Scientist: The starting design is a 113-residue nanobody against the CRISPR system Cms protein Csm2 from a Flavobacteriaceae bacterium.

The target sequence is MYKERPRQEREGKKDIQKEYFSQTYVHLLNLFADGVPLDKVYDDIAKFIKENHTMITTTQLRNIYSRVVDADSVQEVKMLRPNLVYIAARQGKEVEPIINLFNQLIKEINDEEQLKSFKKVMEAVVAYHKFYTSQTTKK

The nanobody sequence is QVQLQESGGGLVQAGGSLRLSCAASGNTSGIGTMGWYRQAPGKEREFVAAILWSGIADYADSVKGRFTISRDNAKNTVYLQMNSLKPEDTAVYYCASGGRGYWGQGTQVTVSS

A model of the two together, with the target as the first chain:
Amino acid sequence: MYKERPRQEREGKKDIQKEYFSQTYVHLLNLFADGVPLDKVYDDIAKFIKENHTMITTTQLRNIYSRVVDADSVQEVKMLRPNLVYIAARQGKEVEPIINLFNQLIKEINDEEQLKSFKKVMEAVVAYHKFYTSQTTKK
Amino acid sequence: QVQLQESGGGLVQAGGSLRLSCAASGNTSGIGTMGWYRQAPGKEREFVAAILWSGIADYADSVKGRFTISRDNAKNTVYLQMNSLKPEDTAVYYCASGGRGYWGQGTQVTVSS
Repeated sequence: MYKERPRQEREGKKDIQKEYFSQTYVHLLNLFADGVPLDKVYDDIAKFIKENHTMITTTQLRNIYSRVVDADSVQEVKMLRPNLVYIAARQGKEVEPIINLFNQLIKEINDEEQLKSFKKVMEAVVAYHKFYTSQTTKK
Repeated sequence: QVQLQESGGGLVQAGGSLRLSCAASGNTSGIGTMGWYRQAPGKEREFVAAILWSGIADYADSVKGRFTISRDNAKNTVYLQMNSLKPEDTAVYYCASGGRGYWGQGTQVTVSS
């Protein structure tokens, strides 16, 4: 049995990469490469959204997705980062997990193939968010 | 256009170590994801490890804990430190740029028992 070691960086906070994407994080920006374990990547995305979907509305998420799809370059998508922070701050939350993931991934984007992969990942995020949100609202 | 050149392969005894290098040259105006793949005789090419520009890395289960990928962004070079090598690690190792389709020519790693 493995024992987790104490961390000094962020007590009481979770690291999205380690908690949800421990073997798949790099593949979020590399989705079209050979040998990517697609089922595991999509299962990790689904779990992340299942546990965090209430932190952003479907309308907010689709608006972000539309802006990302319209970005034609790495520079244009990086210019969206301030808008993401603004959206999270308006919700009164210091850390919104889904927006935080987007911000982290955009920081890593350096070429057009990573941008294409990010857009494809966001398709999955939107789909799972709508699915899990509709499950919640049935009540 | 980007060219990738692997080096550092060779013959090593089981339990030994090797360090592979992959230097990128040409139009490298932003190389994002870099990775290592390997192909043993009669088998399909398989994923070994990949690394983002920031240094965040992922590994295949078969090499996790034994192999370490790293990069030097100033030199456009990616490394694979291979420790505790097993005969099953014998393969041609290829460096690749993520979704761009650029591949090196490969470097042979042979692990003897």

How does it sit?

Colleague: Every structure and outcome here is a computed prediction, with no measured affinity behind it. Numbering is sequential along each chain, without an antibody scheme.

In the binder's CDR2, Leu52 rests against target Tyr25, Val26 and Glu108, Ile56 meets Tyr25, and Ser54 hydrogen-bonds to Glu108. Binder Asp58 bonds to the backbone of target Tyr25 and Val26. In CDR1, Gly32 and Thr33 bond to target Asp111 and Gln114, respectively. Framework Phe47 lies against target His27, and CDR3 Gly99 bonds to target Asn30. This design is our reference until something improves on it.

Scientist: Binder Arg100, in CDR3, has no steady target partner. Is R100Q predicted to bind better, worse or the same?

Colleague: Far worse, with no reliable placement on the target. Losing the positive charge might matter, but the contacts don't explain the drop.

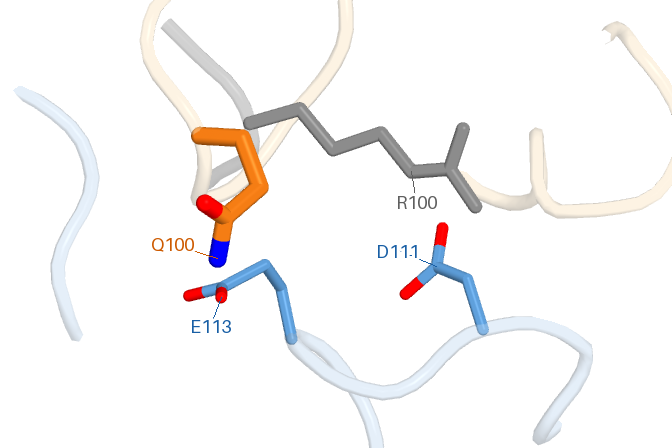
R100Q overlaid on the earlier pose near target Asp111 and Glu113, with the old side chain gray, the new one orange and target residues blue. Each close-up shows one of several predicted models, with close polar atoms joined by dashes; the text follows the consensus of the predictions, so the two can differ.

Scientist: Binder Ile56 leans on target Tyr25. How would I56S change engagement?

Colleague: It greatly weakens predicted engagement, and the binding position becomes uncertain. Small, polar serine probably cannot cover the aromatic ring as isoleucine does.

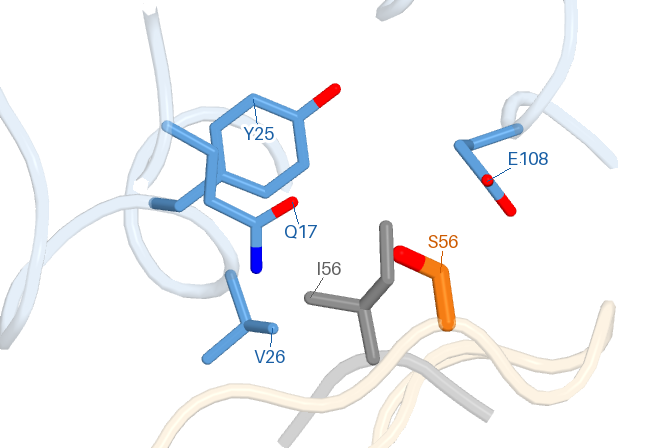
I56S beside target Gln17, Tyr25, Val26 and Glu108.

Scientist: Binder Leu52 nestles against target Tyr25, Val26 and Glu108. Good or bad for binding: L52F?

Colleague: Very bad, in the prediction, with no convincing complex. Phenylalanine is still hydrophobic, but its rigid ring may not fit the space leucine fills.

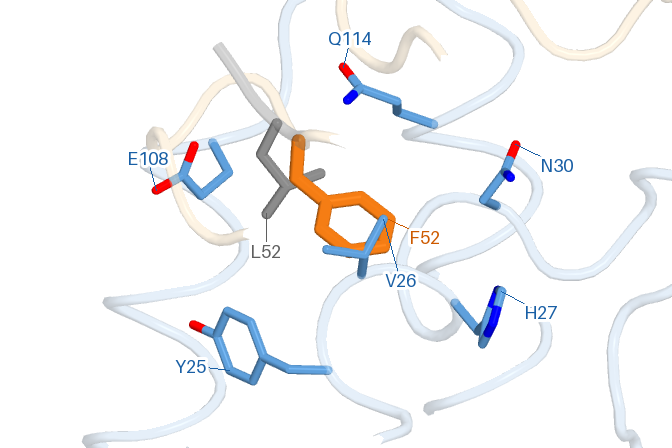
L52F overlaid on the earlier pose among target Tyr25, Val26 and Glu108.

Scientist: Ala50, in the binder's CDR2, only grazes target Val26. Up, down or flat: predicted binding after A50R?

Colleague: Sharply down, with no settled arrangement. A long, charged arginine is probably hard to accommodate beside that nonpolar valine.

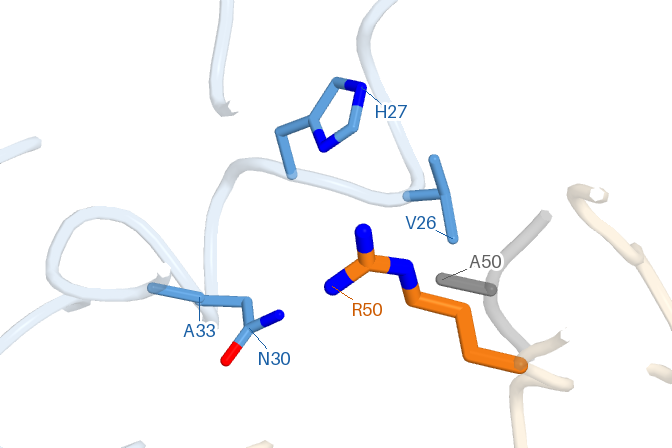
A50R near target Val26, His27, Asn30 and Ala33.

Scientist: Binder Leu52 and Ile56 both touch target Tyr25. Evaluate L52Y with I56K against the reference.

Colleague: The pair is expected to underperform by a wide margin, and its placement is unclear. Added bulk and charge could each disturb this hydrophobic patch, but their effects can't be separated.

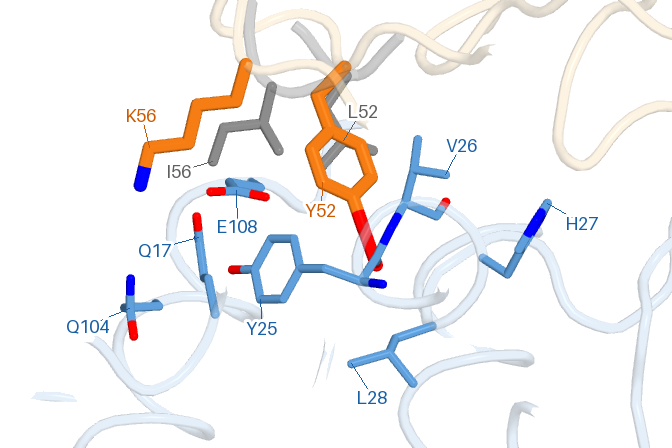
L52Y and I56K around target Gln17, Tyr25, Val26 and Glu108.

Scientist: Binder Thr33 touches target Asn30 and bonds to Gln114, while Gly99's backbone bonds to that same Asn30. Is T33V with G99L better, worse or the same?

Colleague: Far worse, as computed, with no dependable pose. Valine lacks threonine's hydroxyl, so a lost hydrogen bond is plausible, though neither replacement can be blamed alone.

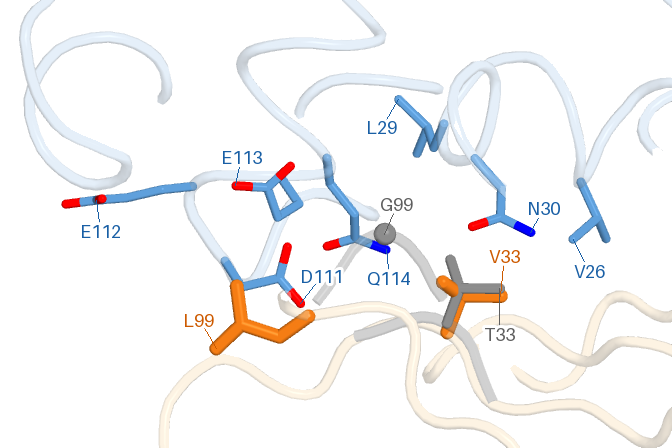
T33V and G99L overlaid on the earlier pose near target Asn30, Glu113 and Gln114.

Scientist: Binder Ile51 has no consistent target contact, and Gly99 has its bond to target Asn30. How would I51L with G99I change engagement?

Colleague: Modelled engagement weakens greatly, and no clear binding mode emerges. Branched isoleucine might restrict CDR3, or leucine might shift CDR2. This design doesn't distinguish them.

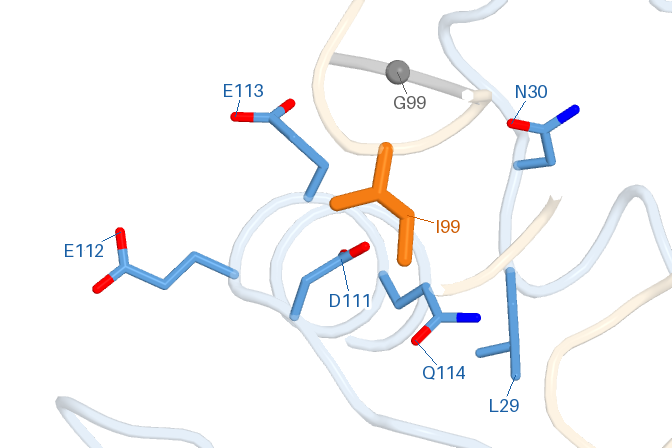
G99I overlaid on the earlier pose near target Leu29, Asn30 and Gln114.

Scientist: And G99Y alone, at the glycine that bonds to target Asn30: good or bad?

Colleague: Bad for predicted binding, and the pose is unresolved. The large ring may be awkward to fit while keeping that backbone bond.

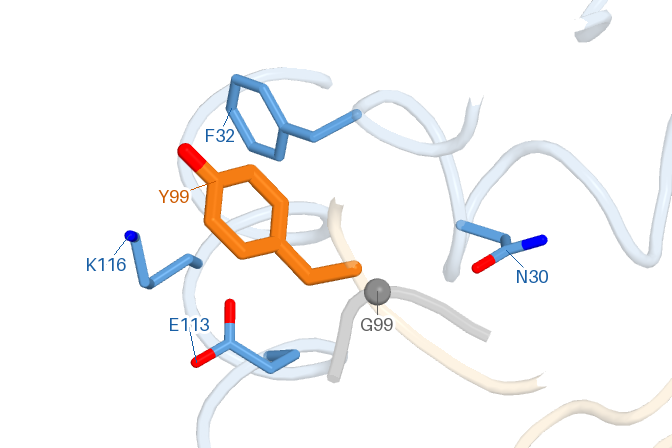
G99Y beside target Asn30, Phe32, Glu113 and Lys116.

Scientist: Back to binder Leu52 and Ile56, over target Tyr25. Is binding up, down or flat after L52F with I56P?

Colleague: Far down in the prediction, without a trustworthy placement. L52F already does that alone, so any further cost from proline constraining the backbone is unknown.

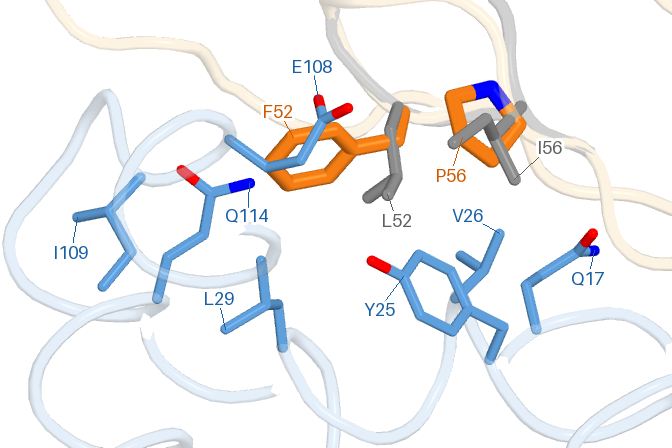
L52F and I56P overlaid on the earlier pose by target Gln17, Tyr25, Val26 and Glu108.

Scientist: Binder Gly32 bonds through its backbone to target Asp111. How does G32V compare with the reference?

Colleague: It is predicted to fall far short, with no well-defined complex. Glycine allows close approach and unusual backbone angles, and this loop may need either.

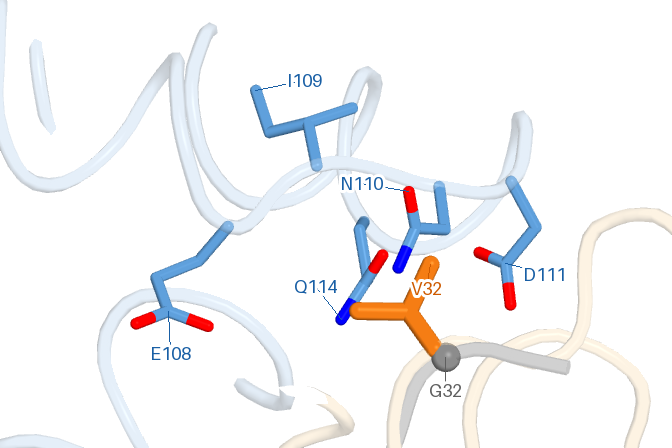
G32V overlaid on the earlier pose near target Asn110, Asp111 and Gln114.

Scientist: Is G32L, at that same contact with target Asp111, better, worse or the same as the reference?

Colleague: Far worse for computed binding, again with an uncertain pose. Leucine branches farther from the backbone than valine, so the trouble is probably bulk in general.

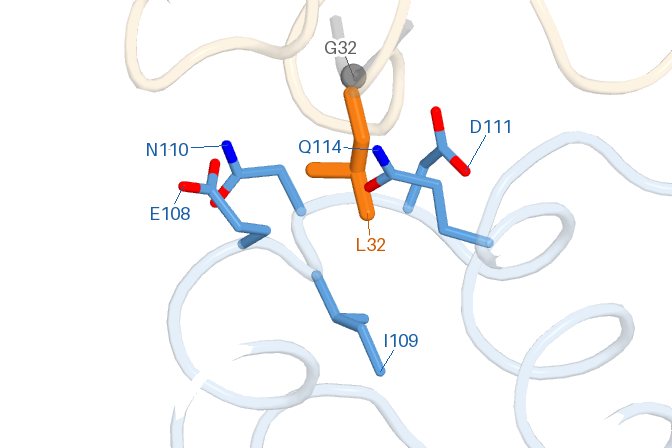
G32L overlaid on the earlier pose near target Asn110, Asp111 and Gln114.

Scientist: How would L52M change engagement, given leucine's contacts with target Tyr25, Val26 and Glu108?

Colleague: It weakens predicted engagement and leaves the placement in doubt, though it costs less than phenylalanine. Flexible methionine may adapt better than a ring while still missing leucine's branched shape.

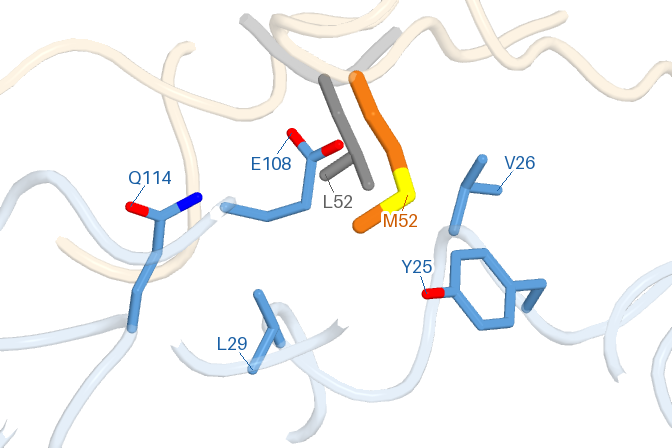
L52M among target Tyr25, Val26, Leu29 and Glu108.

Scientist: Ala57, in the binder's CDR2, just brushes target Val26. Good or bad for binding: A57T?

Colleague: Very bad, as modelled, with no reliable fit. So slight a contact doesn't explain that, though threonine might disturb the binder's local shape.

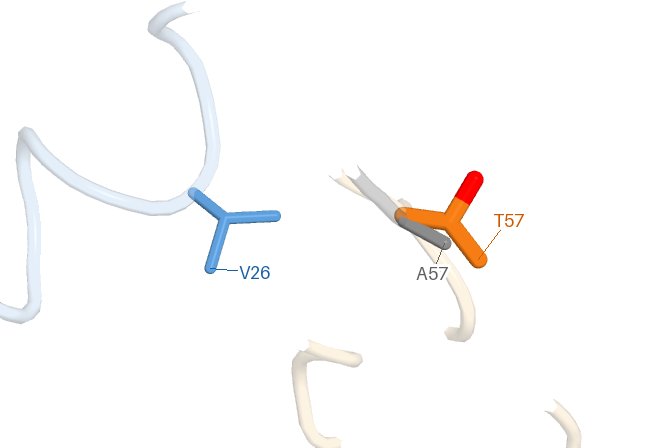
A57T overlaid on the earlier pose beside target Val26.

Scientist: Trp53, also in CDR2, skims target Glu108 and Asn110. Up, down or flat: predicted binding after W53R?

Colleague: Up. Arg53 settles against target Asn110. Elsewhere, target Asp34 gains a salt bridge with binder Arg45 and packing from binder Trp103, while binder Ser54 loses its backbone bond to Glu108. A flexible, positive side chain probably suits this polar, acidic stretch better than tryptophan. The reference now carries W53R.

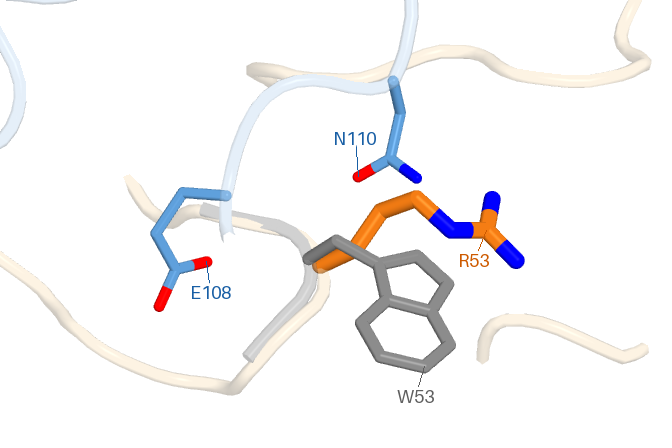
W53R beside target Glu108 and Asn110.

Scientist: Binder Thr33 still touches target Asn30 and bonds to Gln114. Evaluate T33K against this reference.

Colleague: It is expected to underperform severely, and no stable pose is identified. Lysine is probably too long to reproduce threonine's close hydrogen bond.

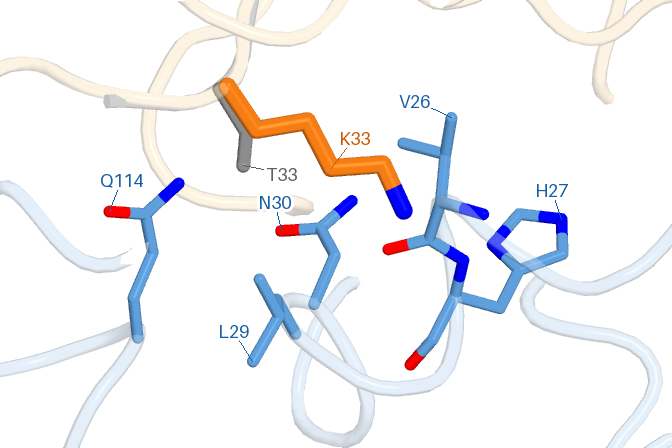
T33K overlaid on the earlier pose near target Leu29, Asn30 and Gln114.

Scientist: Binder Gly30 lightly contacts target Asn110 and Asp111, and binder Ser54 bonds to Glu108. Is G30L with S54Q better, worse or the same?

Colleague: Far worse in the prediction, with no credible placement. Leucine could crowd CDR1, or glutamine could overshoot serine's partner. Either or both may be responsible.

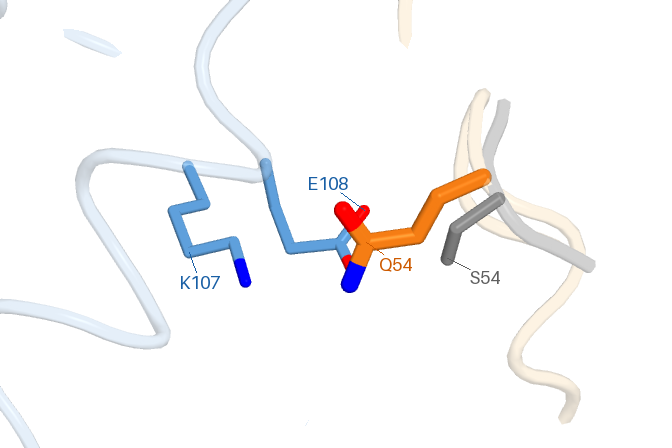
S54Q beside target Lys107 and Glu108.

Scientist: In the current reference, binder Gly99 bonds to target Asn30, and binder Arg100 lies against target Phe32. How would G99L with R100K change engagement?

Colleague: It strengthens predicted engagement. Leu99 packs against target Asn30 and Ala33, and Lys100 forms a salt bridge with target Glu113, though near the like-charged Lys116. Binder Thr33 gains a bond to target Asn30, and binder Leu52 and Ile56 reach target Leu29 and Gln17, respectively. Binder Arg45 loses its salt bridge.

The added packing and charge pairing probably outweigh the costs, but neither replacement earns sole credit. Leu99 evidently can fit, although it fared poorly alongside T33V in the starting design. Both replacements join W53R in the reference.

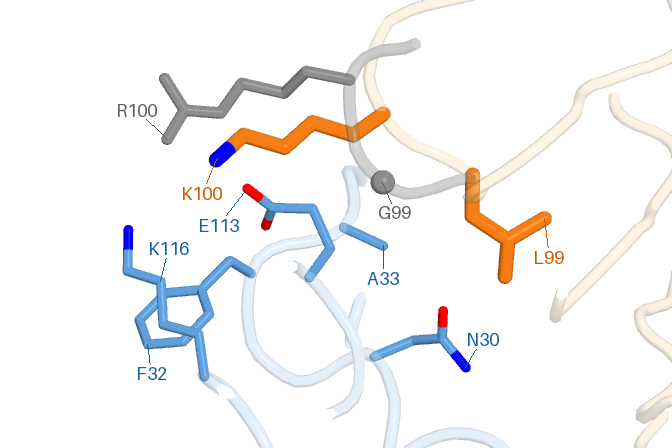
G99L and R100K near target Asn30, Phe32, Ala33, Glu113 and Lys116, with the old binder overlaid on the new pose.

Scientist: Binder Asp58 touches target Gln23, Thr24 and Val26, and bonds to the backbone of Tyr25 and Val26. Good or bad for binding: D58A?

Colleague: Very good, as predicted. Ala58 sits against target Val26 and His27, and binder Arg53 gains a backbone bond to target Glu108. Aspartate's bonds go, as do binder Leu52's contact with target Leu29 and binder Asp61's bond to target Gln23. Burying a charge beside valine may have cost more than those hydrogen bonds repaid. D58A is kept.

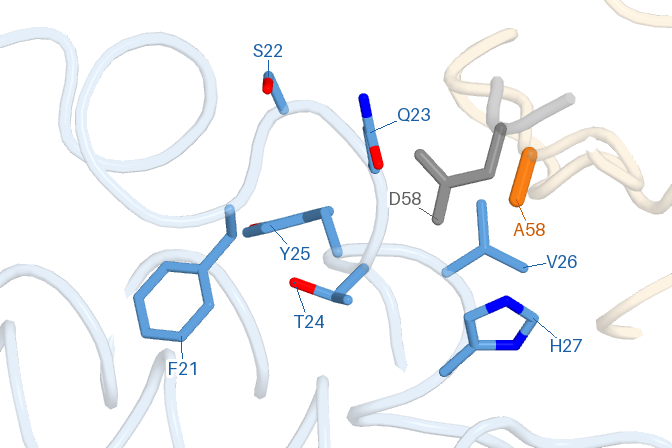
D58A beside target Gln23, Thr24, Tyr25, Val26 and His27.

Scientist: Which design is best overall?

Colleague: The one carrying W53R, D58A, G99L and R100K. It is predicted to bind far better than the start, with a confidently modelled interface.

Its sequence is QVQLQESGGGLVQAGGSLRLSCAASGNTSGIGTMGWYRQAPGKEREFVAAILRSGIAAYADSVKGRFTISRDNAKNTVYLQMNSLKPEDTAVYYCASGLKGYWGQGTQVTVSS

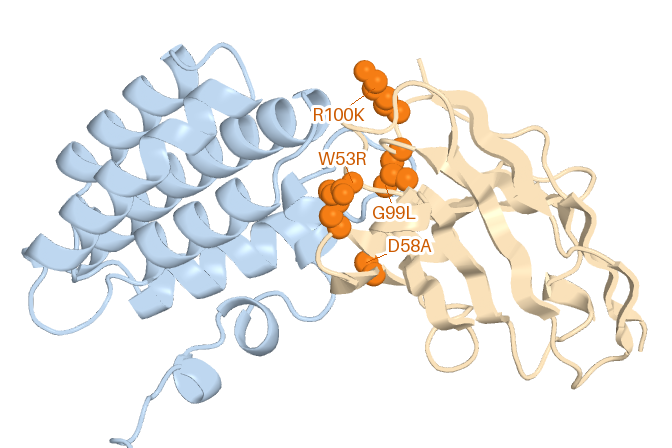
The final complex, with the target pale blue, the binder pale orange and side chains that differ from the start as orange spheres.

Scientist: So what does this target want from a binder?

Colleague: The predictions favor closely fitted nonpolar side chains over target Tyr25, Val26 and His27, supplied by binder Phe47, Leu52, Ile56 and Ala58. Leucine beats phenylalanine and methionine at 52, isoleucine beats serine at 56, and alanine beats aspartate at 58 despite giving up hydrogen bonds.

Along target Glu108 to Gln114, they favor polar contacts. The backbones of binder Ser29, Ile31 and Gly32 bond to target Asn110 or Asp111, the short hydroxyl-bearing Thr33 and Ser54 bond to target Gln114 and Glu108, and binder Arg53 lies against Asn110. In CDR3 they favor Leu99 and Lys100 as a pair, with leucine covering target Asn30 and Ala33, while framework Tyr37 holds target Asp34.

They argue against bulk at binder position 32, lysine at 33, arginine at 50, threonine at 57 and glutamine at 100. Those last three positions start with little or no target contact, so a lightly engaged residue is not necessarily free to change.